# Nanobody designs against an anti-sigma factor antagonist

The target was an anti-sigma factor antagonist from Geodermatophilaceae.

Target sequence: MTAAPVPDLVSIDVTGSTATGVLLTVRGEVDSSTAPQLREVLDTAFADGVPTLTIDLDAVTFLDSAGLCVLASAHRRATEAGVALRVLASSRAVVRPLQITGLYDLLAVEQPSSGAGVGAA

Starting nanobody, numbered sequentially along the chain: QVQLQESGGGLVQAGGSLRLSCATSTHTFSLYTMAWFRQAPGKEREFVAVLLGGGGRTDYANSVKNRFTISRDNAKNTVYLQMNSLKPEDTAVYYCAASRIYRLLTRPEDYANWGQGTQVTVSS

Predicted complex (target, then binder):
């Protein structure tokens, strides 16, 4: 009865509306075993023609090359489709891989809306 | 907030088939995780089937595996439960549920949005 893939280690919460904008809140680990789930929800959002898409990665605890590839693809797809893409992250586990790969600047990563305080990276 | 309305329940002989429908009212339907649960008199609501948003991956309770199929038609904002080889123990009120969490969720507490239910009665 209980789903065995609870150790999938990723959760994606979809909020908002395809008419006004969709927020994806991602929690846990994004790696080769879980990145396909993120890719699938992004594929659906782009197919639905959302005007804005926000990916909140602030609760992500691990991000590897598979996850980075999904995000790079999302940037390219949003640009091609004219979708306003926002990526939110402030944790070291996410910000560091994004900075190392150059995606931090490419995606114009923002800290979550807890205020742009002194600690904003 | 999604509104859910089940239909298609009824009385059927053991070994028969029914298809349940769950109409939804949301523009984000294709992104939602959709599930069917059932509740027999005097019992707790139990998991039947789940369909993940986007990719369409599914899971089923062992008691219905290979007999029931969950599917969705995004153009109609409708989720279906095809029930074949019905048994008297399948008799229950069937509920459609929706979650914005993108995971194969099998517990009733994982779902915030529920329909009113449709009765399925399987006679022997």
């Amino acid at each position: 009865m209980t789903a065995a893939p609870v150790p999938d280690l990723v959760s994606i919460d979809v909020t908002g509306s395809t008419a006004t904008g969709v927020l994806l809140t991602v929690r846990g680990e994004v790696d080769s075993s879980t990145a396909p789930q993120l890719r699938e929800v992004l594929d659906t959002a782009f197919a639905d023609g959302v005007p804005t898409l926000t990916i909140d990665l602030d609760a992500v605890t691990f991000l590897d090359s598979a996850g980075l590839c999904v995000l790079a693809s999302a940037h390219r797809r949003a640009t091609e489709a004219g979708v306003a893409l926002r990526v939110l992250a402030s944790s070291r586990a996410v910000v560091r891989p994004l900075q190392i790969t150059g995606l931090y600047d490419l995606l114009a990563v923002e800290q979550p809306s807890s205020g742009a305080g002194v600690g904003a990276a | 907030q999604v509104q859910l309305q089940e239909s298609g329940g009824g009385l059927v002989q053991a070994g028969g088939s029914l298809r349940l429908s769950c109409a939804t009212s949301t523009h984000t339907f294709s992104l939602y995780t959709m599930a069917w649960f059932r509740q027999a008199p005097g019992k707790e609501r139990e998991f039947v089937a789940v369909l993940l948003g986007g990719g369409g991956r599914t899971d089923y309770a062992n008691s219905v595996k290979n007999r029931f199929t969950i599917s969705r038609d995004n153009a109609k904002n409708t989720v279906y439960l095809q029930m074949n080889s019905l048994k008297p123990e399948d008799t229950a009120v069937y509920y459609c549920a929706a979650s914005r969490i993108y995971r194969l969720l099998t517990r009733p507490e994982d779902y915030a949005n529920w329909g009113q239910g449709t009765q399925v009665t399987v006679s022997s």

All structures and effects described here were predicted by computation, and none was measured in an experiment.

## CDR3 and the edge of CDR2

The first design put tyrosine in place of the binder's Ile101, which only grazed target residues Ser11, Ile12 and Asp13. Predicted binding was essentially unchanged. The tyrosine lay against the target's Pro5 and Asp13 and the pose shifted, but the added contacts brought no net gain. The starting nanobody remained the template, the best design so far and the basis for the next.

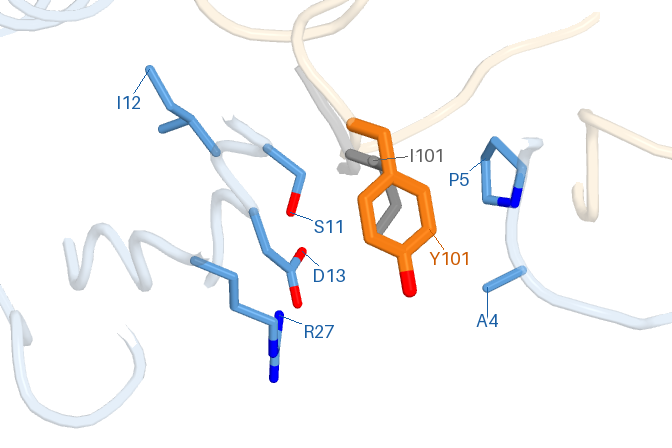
Tyrosine in place of Ile101 near target Pro5 and Ser11 to Asp13, with the old side chain gray, the new one orange and target residues blue. Each close-up shows one of several predicted models, with close polar atoms joined by dashes; the text goes by what most predictions agree on, which may be fewer bonds.

In CDR2, alanine was tried in place of Arg57, which formed a salt bridge with the target's Glu40. Predicted affinity decreased, and no reliable pose emerged. Alanine has neither the reach nor the charge to pair with glutamate, so the bridge probably helped anchor the nanobody.

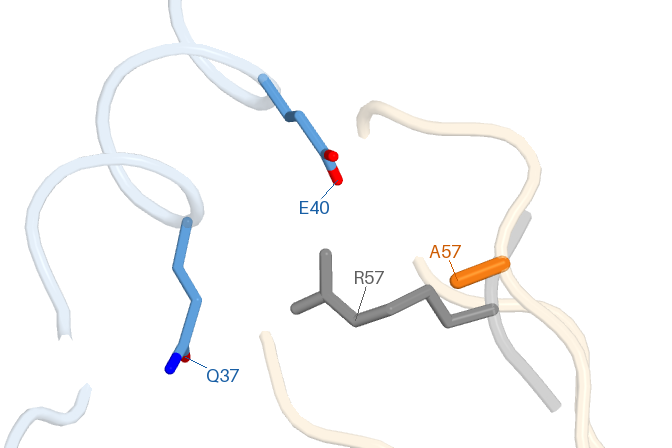
Alanine in place of Arg57, with target Gln37 and Glu40.

Next came tyrosine in place of Arg57, isoleucine in place of Arg100 and leucine in place of Arg103. Besides the Glu40 bridge, the old residues supplied Arg100's backbone hydrogen bond with target Val14, its packing on Val14 and Thr15, and Arg103's faint contact with target Val10 and Ser11. Predicted binding was reduced. The pose was uncertain, and although losing the bridge could have been enough, the three effects could not be separated.

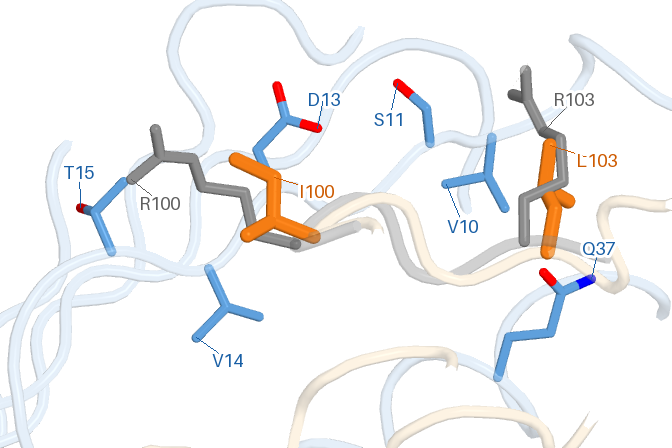
Isoleucine in place of Arg100 and leucine in place of Arg103, with target Val10, Ser11 and Asp13 to Thr15.

Tryptophan was then placed at the position of the binder's Tyr102. The tyrosine shared a backbone hydrogen bond with target Ile12, rested on Gln37 and Val41, and hydrogen-bonded to Glu40. Predicted affinity increased, and this design became the template. Trp102 kept the bonds to Ile12 and Glu40 while packing against Ile12, Glu40, Val41 and Thr44. The larger ring probably covered more of the surface between the target's strand and helix while still offering a hydrogen-bond donor.

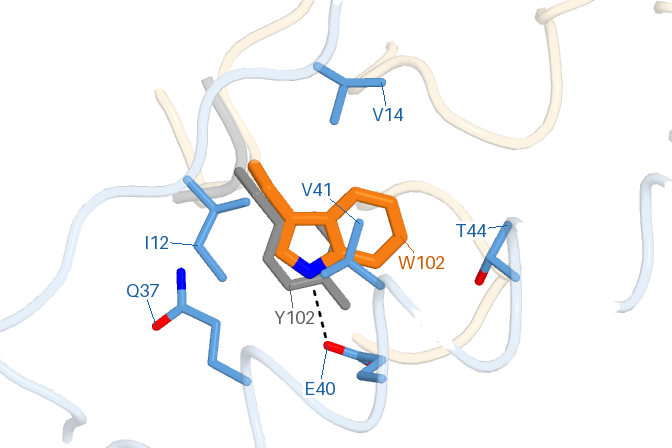
Tryptophan in place of Tyr102, among target Ile12, Gln37, Glu40, Val41 and Thr44.

## CDR1 and CDR2

In CDR1, isoleucine was introduced in place of Tyr32, which had no persistent contact with the target. The substitution was predicted to be beneficial and was carried forward. Ile32 made no lasting contact either, so the interface did not explain the gain. An effect on the binder's own loop packing was one possibility.

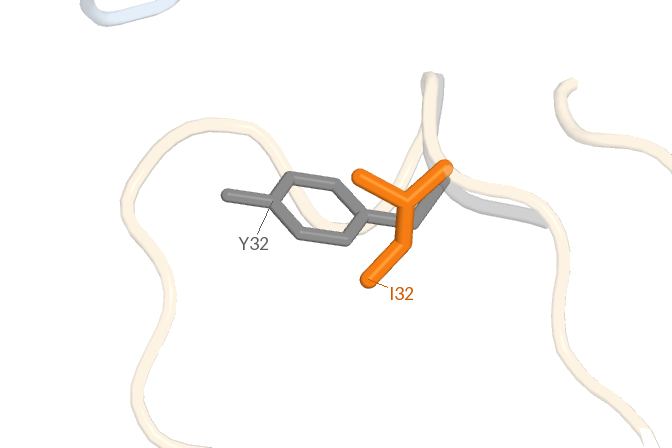
Isoleucine in place of Tyr32, with no target residue close enough to be drawn.

Another design had arginine in place of the binder's Leu52, which lightly brushed target Glu40. Its predicted affinity was lower than the template's. Arg52 formed a salt bridge with Glu40, and the backbone of Trp102 gained a hydrogen bond to target Gln37. However, Arg57 and Trp102 both lost their bonds to Glu40, and Arg103 lost a hydrogen bond it had by then formed to the backbone of target Val10. The new arginine appeared to compete for a glutamate that already had partners.

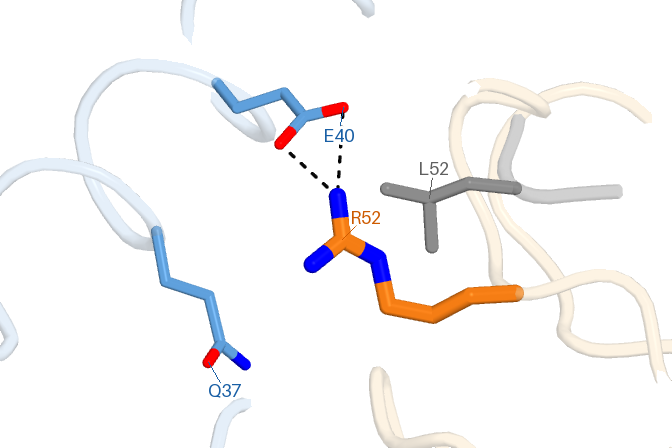
Arginine in place of Leu52, with target Gln37 and Glu40.

Glutamate was tested in place of the binder's Ser30, a hydrogen-bond partner of target Asp48. Predicted binding was greatly reduced. Glu30 made only glancing contact with Thr18 and Asp48, and Trp102 lost its hydrogen bond to Glu40. Exchanging a small donor for a negative charge beside an aspartate probably turned attraction into repulsion.

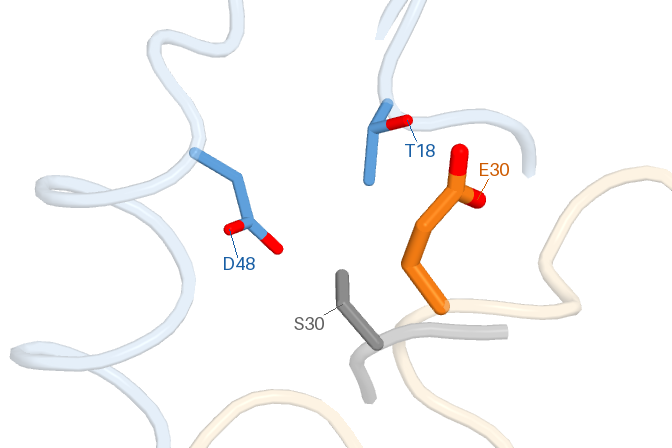
Glutamate in place of Ser30, with target Thr18 and Asp48.

## CDR3 along the target strand

The next design carried glutamine in place of Trp102, whose ring packed on target Glu40, Val41 and Thr44 and hydrogen-bonded to Glu40. Predicted affinity fell sharply. Gln102 kept the backbone bond with Ile12, made another to Gln37 and touched Ile12, Val14 and Val41, but it gave up Glu40 and Thr44. The binder's Leu31 also lost contact with target Val22, and Arg103 with Val10. A flexible amide was probably a poor substitute for a broad aromatic surface.

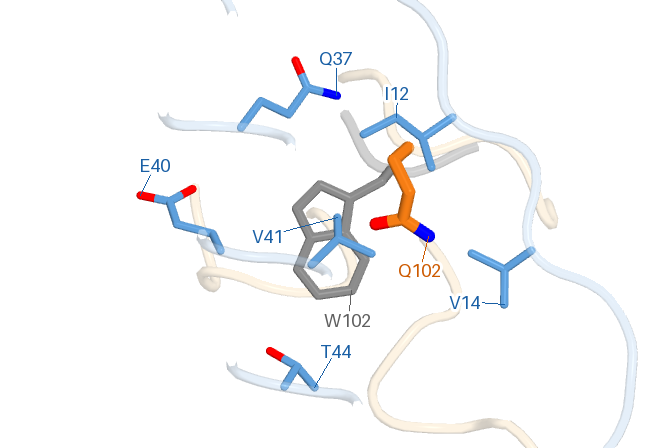
Glutamine in place of Trp102, among target Ile12, Val14, Gln37, Glu40, Val41 and Thr44.

Tryptophan was also tried in place of the binder's Arg100, which paired through its backbone with target Val14 and leaned on Thr15. This was predicted to be strongly deleterious, and no dependable pose was found. A rigid, bulky ring may have been hard to accommodate where the two backbones met.

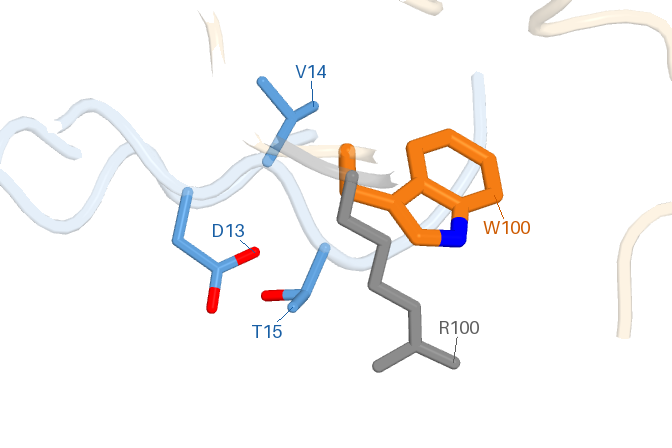
Tryptophan in place of Arg100, with target Asp13, Val14 and Thr15.

## Combinations across the loops

One design combined serine in place of Thr28, methionine in place of Leu31 and proline in place of Arg103. Thr28 rested on target Ser17, Leu31 nestled among Val14, Val22, Thr44 and Ala45, and Arg103 bonded to the Val10 backbone. Predicted affinity was much lower, with the pose unresolved. Methionine may have fitted the hydrophobic patch less well, or proline may have distorted CDR3, but neither was tested alone.

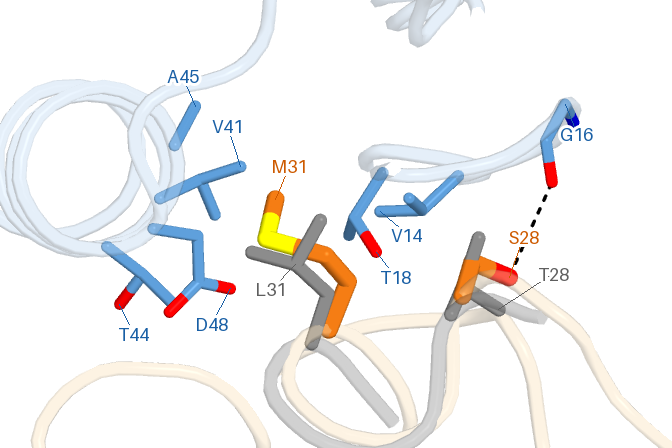
Methionine in place of Leu31 and serine in place of Thr28, with target Val14, Thr18, Thr44, Ala45 and Asp48.

Another brought glutamine in place of His27, tyrosine in place of Leu52 and aspartate in place of Arg57. His27 packed on target Ser17 and made backbone hydrogen bonds with Thr18, while Leu52 grazed Glu40 and Arg57 bridged to it. Predicted binding was severely reduced, and the model settled on no clear pose. A negative charge facing Glu40 was a plausible cause, although the other substitutions could have contributed.

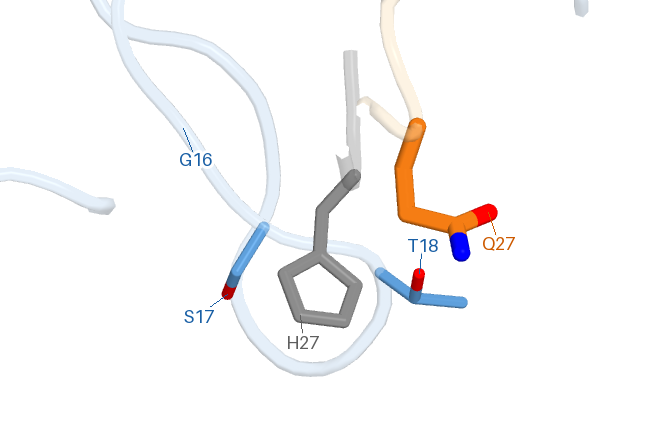
Glutamine in place of His27, with target Gly16, Ser17 and Thr18.

Isoleucine in place of Thr28, serine in place of Arg100 and tyrosine in place of Trp102 were tested together. The old residues touched, respectively, target Ser17, the Val14–Thr15 stretch, and Ile12 along with the helix around Val41. The combination was predicted to be neutral and was not kept. Ile28 spread onto Val14 and Thr15, and Ser100 added a hydrogen bond to Asp13 while retaining the backbone pairing. Tyr102 lacked tryptophan's bond to Glu40 and its contact with Thr44, so gains and losses may have cancelled.

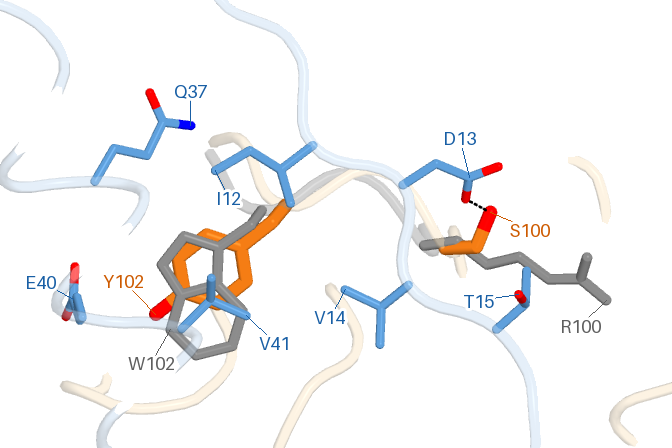
Tyrosine in place of Trp102 and serine in place of Arg100, with target Ile12 to Thr15, Gln37, Glu40 and Val41.

Arginine in place of Leu52 was then joined by leucine in place of Ile101 and tyrosine in place of Arg103. Leu52 and Ile101 had only marginal contacts, with target Glu40 and Ser11 to Asp13 respectively, and Arg103 held the Val10 backbone. Predicted affinity decreased substantially. Leu101 packed on Asp13 and Tyr103 on Asp8, while Arg52 again paired with Glu40 and Trp102 again lost its bond there. Competition for the glutamate probably played a part, perhaps compounded by the CDR3 substitutions.

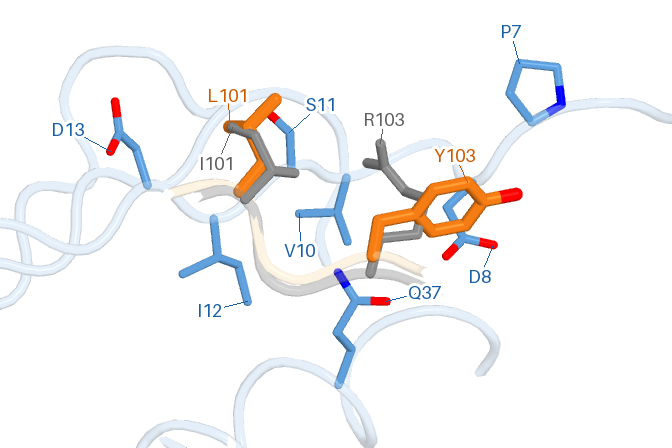
Tyrosine in place of Arg103 and leucine in place of Ile101, with target Asp8 and Val10 to Asp13.

A further design had alanine in place of Gly55 and serine in place of both Arg100 and Arg103. Gly55 had no stable contact, whereas the arginines engaged target Val14, Thr15 and Val10. Predicted binding was improved, and all three substitutions entered the template. Ala55 packed on Glu40, Ser100 hydrogen-bonded to Asp13 while staying paired with Val14, and Ser103 hydrogen-bonded to Asp8. Short hydroxyl side chains may have suited these aspartates, though no single substitution could be credited.

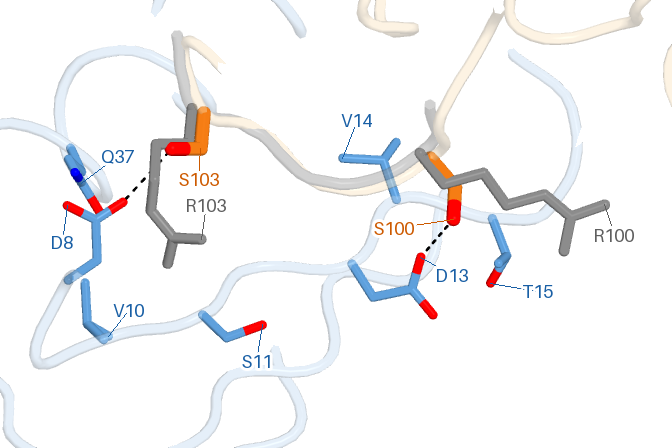
Serine in place of Arg100 and of Arg103, with target Asp8, Val10, Asp13, Val14 and Thr15.

## Beside the helix and the strand

In CDR2, alanine was put in place of Gly54, which just reached target Thr44. Predicted affinity was higher, and the substitution was retained. Ala54 itself still scarcely touched Thr44. Elsewhere, the binder's Thr28 gained packing on target Thr18 and Ser30 on Asp48, while Trp102 lost packing on Ile12. The benefit was probably indirect, perhaps because alanine stiffened a glycine-rich loop.

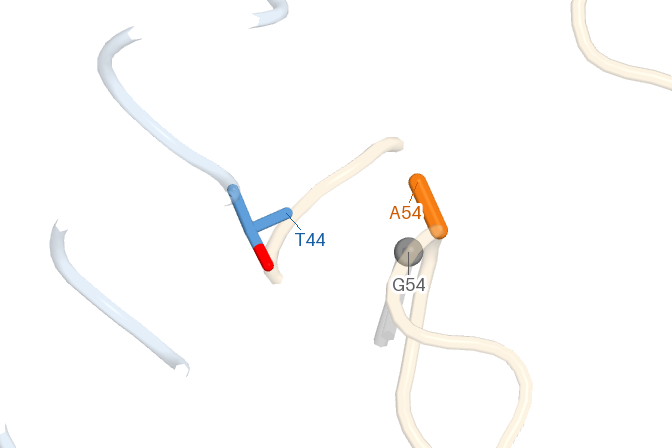
Alanine in place of Gly54, with target Thr44.

Tryptophan was tested in place of the binder's Ser100, which hydrogen-bonded to target Asp13 and paired with the Val14 backbone. Predicted binding was greatly reduced. Trp100 kept the pairing and packed on Val14, but the Asp13 bond disappeared. CDR1 also loosened, with His27 losing its backbone pairing with target Thr18, and Thr28 and Ser30 their packing on Thr18 and Asp48. As before, the ring seemed too bulky for this position.

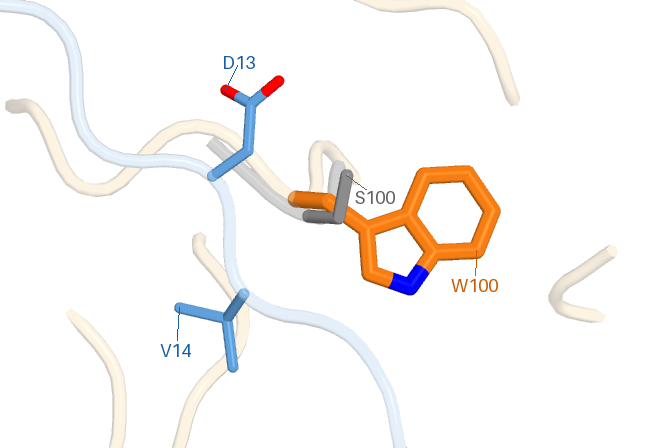
Tryptophan in place of Ser100, with target Asp13 and Val14.

## The whole interface

The best design overall was the template completed by Ala54, which also carried Ile32, Ala55, Ser100, Trp102 and Ser103. Its predicted binding was greatly improved over the start, and its interface was modelled with confidence.

Final sequence: QVQLQESGGGLVQAGGSLRLSCATSTHTFSLITMAWFRQAPGKEREFVAVLLGAAGRTDYANSVKNRFTISRDNAKNTVYLQMNSLKPEDTAVYYCAASSIWSLLTRPEDYANWGQGTQVTVSS

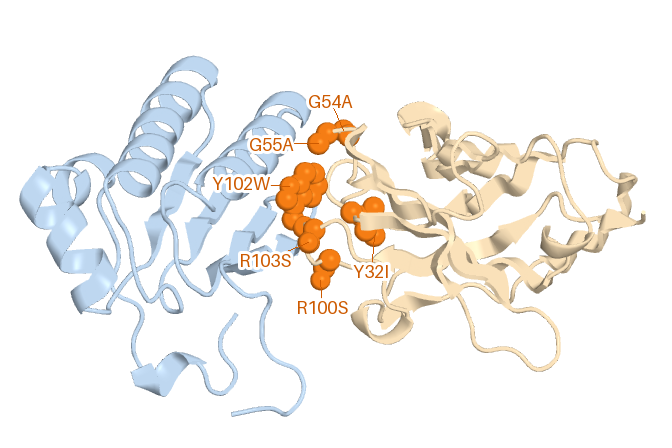
The final complex, with the target pale blue, the binder pale orange and side chains that differ from the start as orange spheres.

The predictions favored a binder whose CDR3 backbone paired with the target strand at Ile12 and Val14. Binder position 102 did best with a large aromatic, preferably tryptophan, covering target Val41 and Thr44 and donating a hydrogen bond to Glu40. Position 100 accommodated arginine or serine, the latter bonding to target Asp13, and position 101 tolerated tyrosine as well as isoleucine.

Along the target helix, the favored arrangement had binder Arg57 paired with Glu40, a small donor at position 30 facing Asp48, and hydrophobic Leu31 among Val14, Val22, Thr44 and Ala45. The binder's His27 and Thr28 held the target's Ser17–Thr18 loop. Ile32 and Ala54 were predicted to help despite little or no direct contact, while Ala55 and Ser103 were supported only in combination. The predictions argued against removing Arg57, adding a competing arginine at 52, placing a negative charge at 30, putting tryptophan at 100, or trading the ring at 102 for a flexible polar side chain.